Antibody Fv substitutions against VacJ from Motiliproteus

This site on VacJ from Motiliproteus posed a mixed chemical problem: many acidic side chains lay among exposed hydrophobic ones, across helices and loops. An antibody had to cover the greasy parts without leaving buried carboxylates short of partners.

Target sequence: MKLINRTAVSVLPKQPYVDWVNQLDSSLTGLDRPMTLLDQLKEGRIYLLAERERVEEVQVLLEDGWMNIFKNELGAWDEFEDDWPKPLTRELFDCWFEVAAQVLVFDLHSEPLMVAELDDC

Starting Fv: VH: DVQLVESGGGLVQPGGSRKLSCSASGFFFLISEMHWVRQAPEKGLEWVAYISRGSVWIYYADTVKGRFTISRDDPKNTLFLQMTSLRSEDTAMYYCVRASRYGHPGGPGFWGQGTTLTVSS VL: DIVMTQATSSVPVTPGESVSISCRSSKSSPKKSGEKRIYWFLQRPGQSPQLLIYRISELASGVPDRFSGSGSGTAFTLTISRLEAEDVGVYYCMQNLRFPATFGAGTKLELK

Numbering runs sequentially along each chain, and the binder's residues are marked heavy or light. All structures and outcomes here came from computational prediction, with no assay behind them. Each step modified the incumbent, the best design up to that point.

1. Light Ser33 to Tyr and light Arg37 to Pro altered CDR-L1. Both original residues touched target Phe80; the serine hydrogen-bonded to target Asp82, and the arginine bonded to target Glu79 and the Leu28 backbone. Predicted affinity fell sharply. No reliable pose emerged, so lost polar contacts and a distorted loop were only possible explanations.

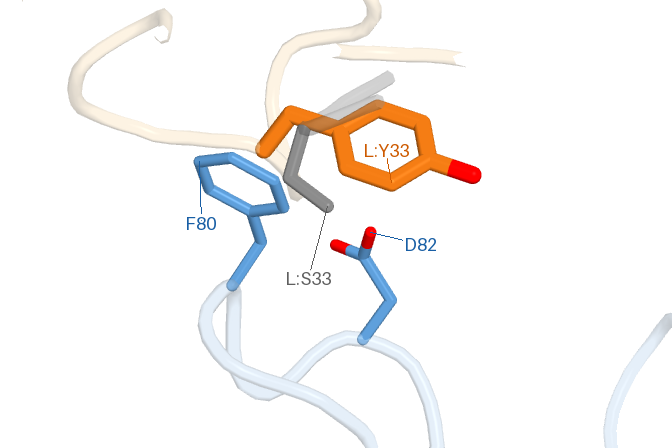
Light Ser33 to Tyr is shown with the old side chain gray, the new one orange, and target Phe80 and Asp82 blue. Each close-up shows one of several predicted models, with close polar atoms joined by dashes; only those that persist from model to model count as bonds in the text.

2. Heavy Phe28 to Leu came with heavy Arg98 to Val. The CDR-H1 ring lay against target Met114, Val115 and Ala116, while the CDR-H3 arginine had no consistent contact. The pair ranked worse. The complex could not be placed with confidence, and neither substitution could be blamed alone.

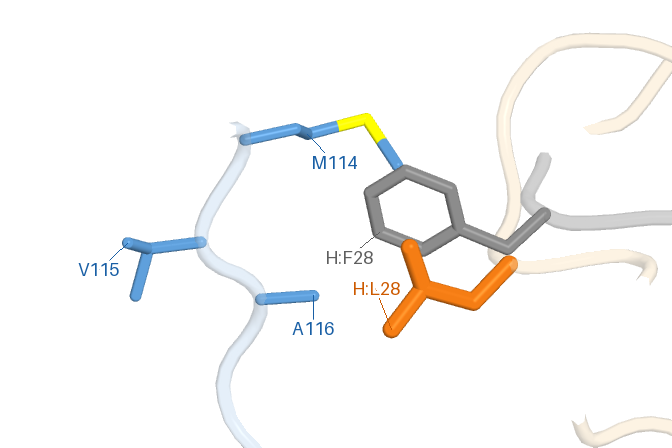
Heavy Phe28 to Leu is shown beside target Met114, Val115 and Ala116.

3. Light Leu97 to Asn replaced a CDR-L3 residue that grazed target Ser27 and Leu28. Predicted affinity held steady, and the incumbent stayed. Asparagine still brushed target Leu28, and neighboring light Arg98 gained polar contacts with target Asp25 and Ser27, without evident benefit.

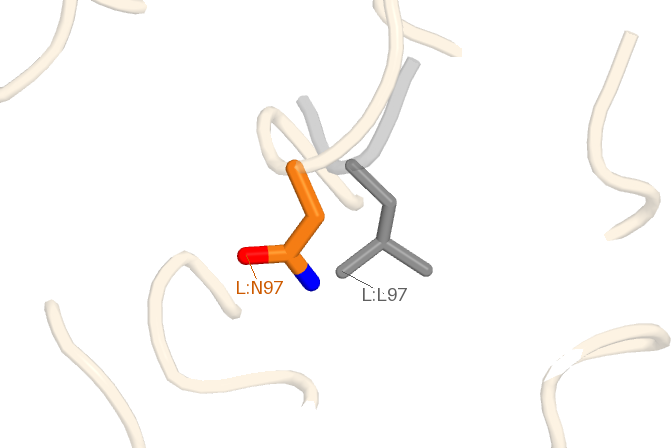
Light Leu97 to Asn is shown with no target residue near enough to draw.

4. Heavy Tyr102 to Gly removed a CDR-H3 ring that rested on target Glu79 and Asp120 and hydrogen-bonded to the latter. Predicted affinity increased, making this the incumbent. Glycine hardly touched the target, but heavy Gly103 gained a backbone bond to target Gly75, and heavy His104 and Pro105 settled against target Thr29. Two hydrogen bonds elsewhere were lost, yet shedding the side chain probably let the loop seat better.

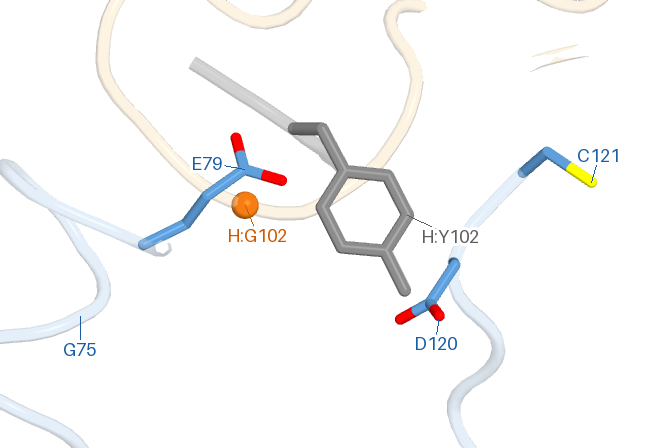
Heavy Tyr102 to Gly is shown with target Gly75, Glu79, Asp120 and Cys121.

5. Light Ser33 to Ala accompanied light Phe99 to Trp. The serine bonded to target Asp82; the CDR-L3 phenylalanine covered target Gly30 and made a backbone bond to target Ser27. This variant was expected to be a weaker binder. Tryptophan kept both contacts, whereas alanine lost the hydrogen bond, a plausible but unisolated cause.

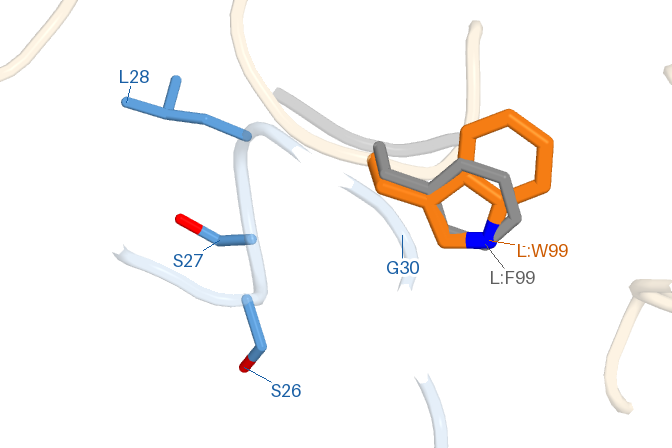
Light Phe99 to Trp is shown with target Ser26, Ser27, Leu28 and Gly30.

6. Light Arg37 to Tyr replaced a residue that formed a salt bridge with target Glu79 and leaned on target Phe80. Predicted affinity decreased. Tyrosine kept the packing and hydrogen-bonded to the glutamate, but several CDR-H3 contacts slipped. A neutral hydroxyl was probably a poor replacement for the positive charge.

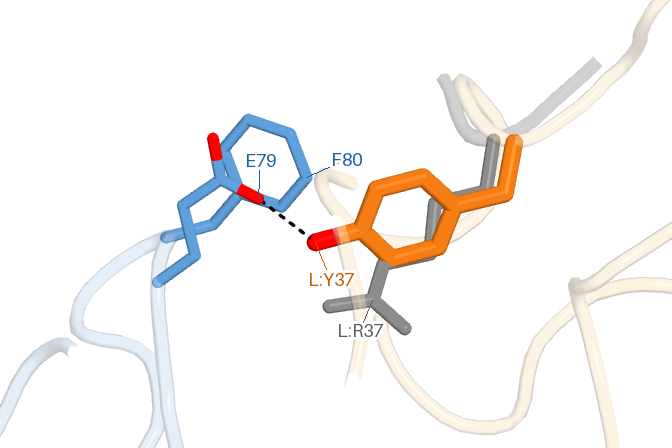
Light Arg37 to Tyr is shown beside target Glu79 and Phe80.

7. Light Lys36 to Met changed another CDR-L1 residue lying against target Phe80. The ranking was essentially unchanged, so lysine stayed. Methionine only skimmed the ring, while light Lys31 gained contact with it and a salt bridge to target Asp78, perhaps compensating.

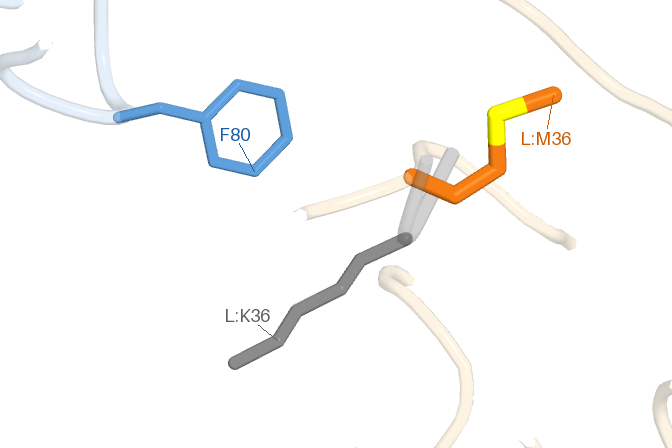
Light Lys36 to Met is shown next to target Phe80.

8. Heavy Trp57 to Leu was paired with light Ala60 to Ile. The CDR-H2 tryptophan spanned target Leu31, Arg33, Met35, Asp39 and Trp77; the CDR-L2 alanine grazed target Cys121. Predicted affinity stayed level, and neither was kept. Leucine retained the three hydrophobic partners and isoleucine pressed against the cysteine, so losses and gains may have balanced.

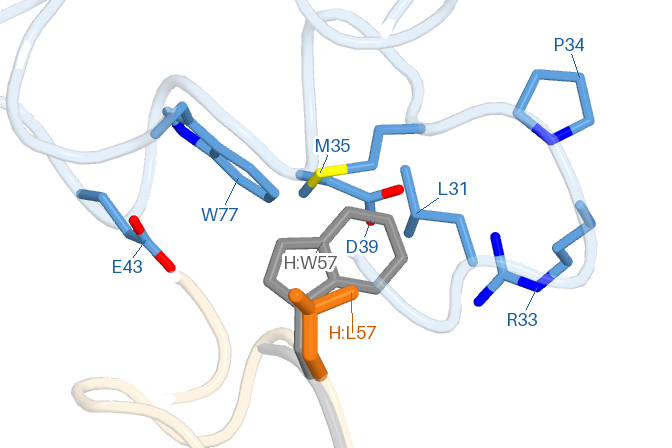
Heavy Trp57 to Leu is shown among target residues including Leu31, Arg33, Met35, Asp39 and Trp77.

9. Heavy Arg53 to Tyr came with light Ser33 to Gln. The CDR-H2 arginine touched target Glu43 and bonded to its backbone, but sat near the like-charged target Arg45; the serine contacted target Phe80 and Asp82. Together they were predicted to diminish binding greatly. Without a trustworthy pose, the cause remained unresolved.

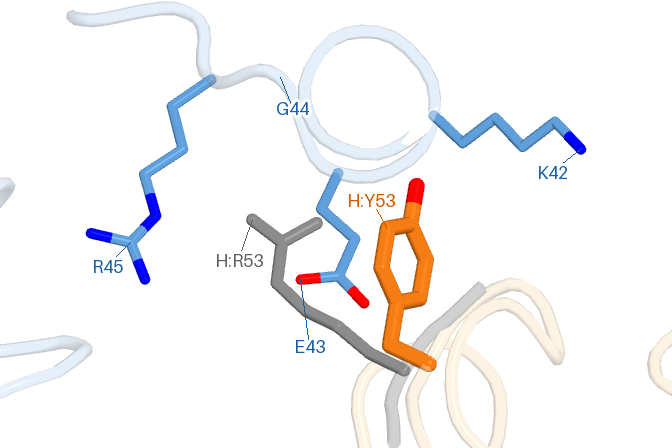
Heavy Arg53 to Tyr is shown with target Lys42, Glu43, Gly44 and Arg45.

10. Light Phe99 to Gly stripped the ring from a residue contacting target Gly30 and the Ser27 backbone. The design ranked worse. Glycine held no lasting contact, suggesting that the ring both supplied packing and positioned the main chain for its hydrogen bond.

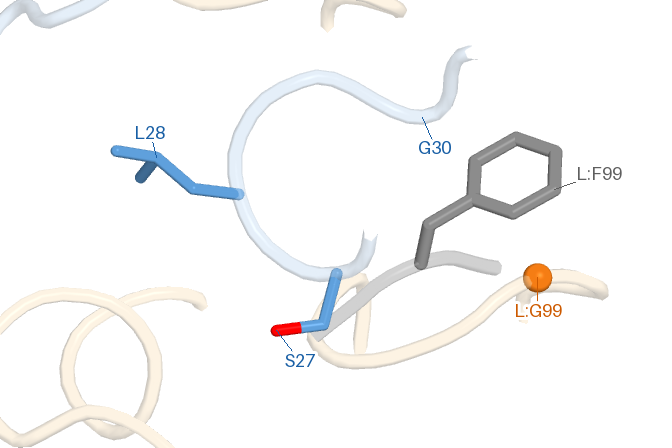
Light Phe99 to Gly is shown beside target Ser27, Leu28 and Gly30.

11. Heavy Gly102 to Asn put a side chain where glycine had just brushed target Gly75 and Glu79. Predicted affinity fell steeply. Asparagine made only glancing contacts, and heavy Arg101 lost its packing against target Asp119 and Asp120. As with tyrosine, the loop seemed to prefer glycine's small size or backbone freedom.

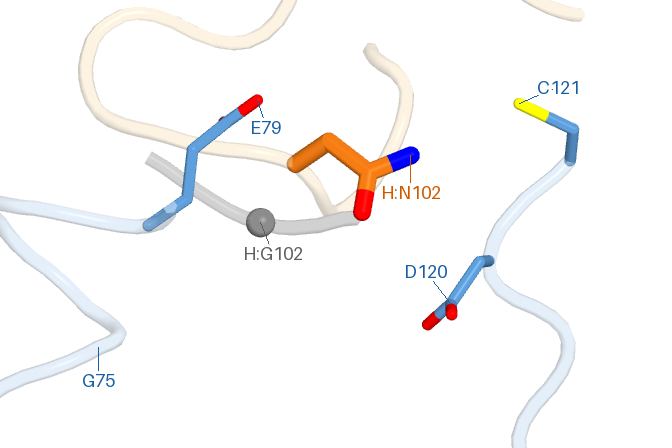
Heavy Gly102 to Asn is shown with target Gly75, Glu79, Asp120 and Cys121.

12. Light Ser33 to Phe, on its own, replaced the small residue touching target Phe80 and bonding to target Asp82. The result was expected to be a much weaker binder. No dependable pose was found; a bulky ring with no hydrogen-bond donor presumably suited this spot beside a carboxylate poorly.

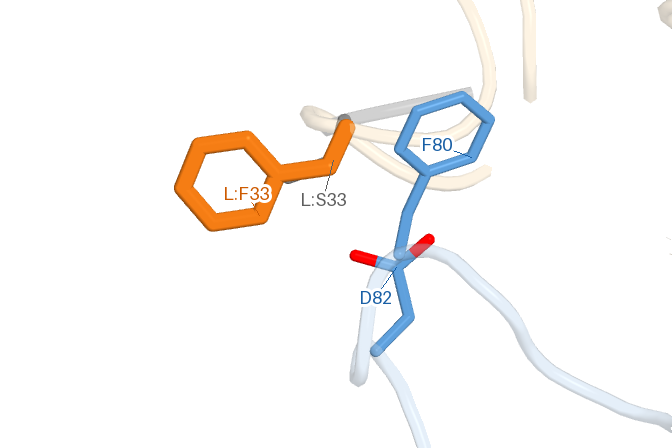
Light Ser33 to Phe is shown next to target Phe80 and Asp82.

13. Heavy Arg53 to His was combined with light Leu97 to Asn. The arginine contacted target Glu43 near target Arg45, and the leucine grazed target Leu28. Predicted affinity rose, and both entered the incumbent. Histidine lay against target Glu43, which gained hydrogen bonds from heavy Ser52 and the backbones of heavy Gly54 and Val56. Asparagine still made little contact and had been neutral in step 3, on an earlier background. Histidine was therefore the likelier contributor, perhaps by easing repulsion and letting CDR-H2 close in.

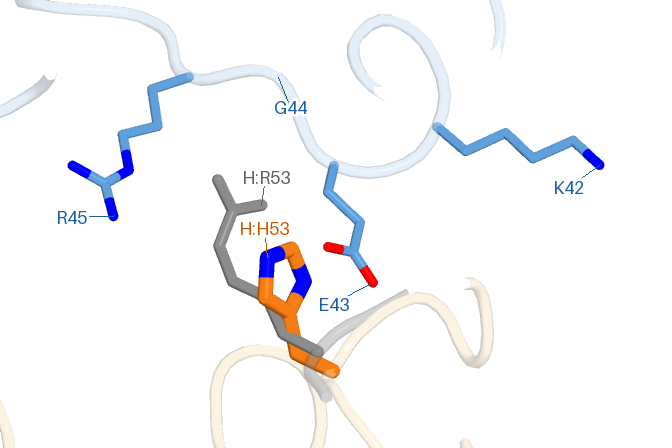
Heavy Arg53 to His is shown with target Lys42, Glu43, Gly44 and Arg45.

14. Heavy His104 to Arg changed a CDR-H3 residue that nestled against target Thr29 and Trp77 and made a backbone bond to target Ala76. It ranked far worse. Arginine formed a salt bridge with target Glu43, but the three new CDR-H2 bonds to that residue vanished. It apparently competed for a partner that was already well satisfied.

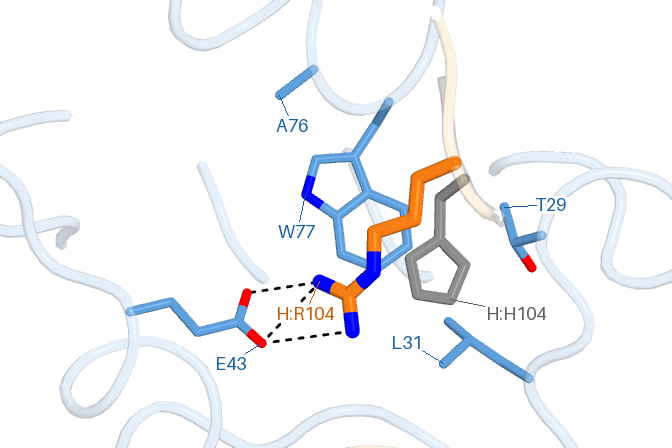
Heavy His104 to Arg is shown among target Thr29, Leu31, Glu43, Ala76 and Trp77.

15. Heavy Glu33 to Asp accompanied heavy Trp57 to Phe. The CDR-H1 glutamate had no stable contact, while the tryptophan covered the patch around target Met35. Predicted affinity hardly moved, and the incumbent stood. Aspartate remained uninvolved, and phenylalanine touched target Leu31, Met35, Glu43 and Trp77, again suggesting that a smaller hydrophobe could serve.

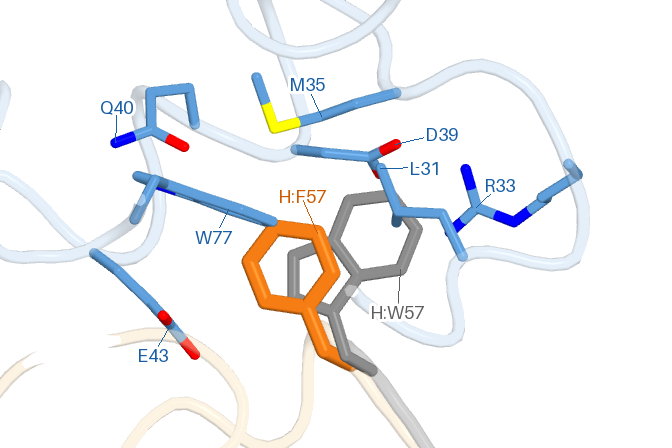
Heavy Trp57 to Phe is shown among target residues including Leu31, Met35, Glu43 and Trp77.

16. Heavy Leu30 to Ser replaced a CDR-H1 residue with no persistent target contact. The substitution was predicted to boost binding and was kept. Serine made no regular contact either, so the contacts did not explain the gain.

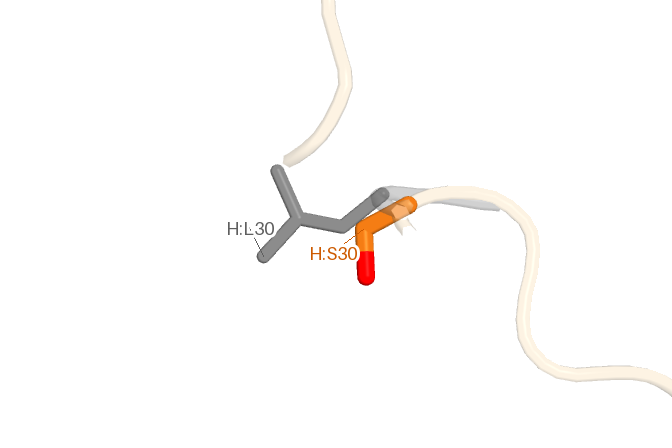
Heavy Leu30 to Ser is shown with no target residue close enough to appear.

The best design carried heavy Leu30 to Ser, heavy Arg53 to His, heavy Tyr102 to Gly and light Leu97 to Asn. It ranked far better than the start, with a confidently predicted interface.

Final Fv: VH: DVQLVESGGGLVQPGGSRKLSCSASGFFFSISEMHWVRQAPEKGLEWVAYISHGSVWIYYADTVKGRFTISRDDPKNTLFLQMTSLRSEDTAMYYCVRASRGGHPGGPGFWGQGTTLTVSS VL: DIVMTQATSSVPVTPGESVSISCRSSKSSPKKSGEKRIYWFLQRPGQSPQLLIYRISELASGVPDRFSGSGSGTAFTLTISRLEAEDVGVYYCMQNNRFPATFGAGTKLELK

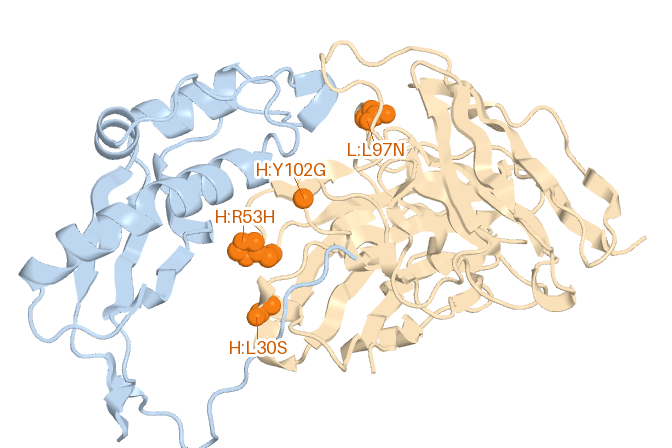
The final complex is shown with the target pale blue, the binder pale orange, and side chains that differ from the start as orange spheres.

On the heavy chain, the predictions favored loops that could use their own backbones: Gly102 and His104 in CDR-H3, and a compact, largely neutral His53 amid the hydrogen bonds to target Glu43. Heavy position 57 suited a hydrophobe over target Leu31, Met35 and Trp77, with some apparent latitude in size. Serine was preferred to leucine at heavy position 30, and heavy Phe28 and Arg98 seemed worth keeping, though they were only changed together.

On the light chain, they favored a small hydrogen-bond donor at position 33 for target Asp82, a positive charge at 37 for target Glu79, and an aromatic ring at 99 over target Gly30. They argued against bulk at light position 33, side chains at heavy position 102, and a new salt bridge bought at the cost of an existing hydrogen-bond network.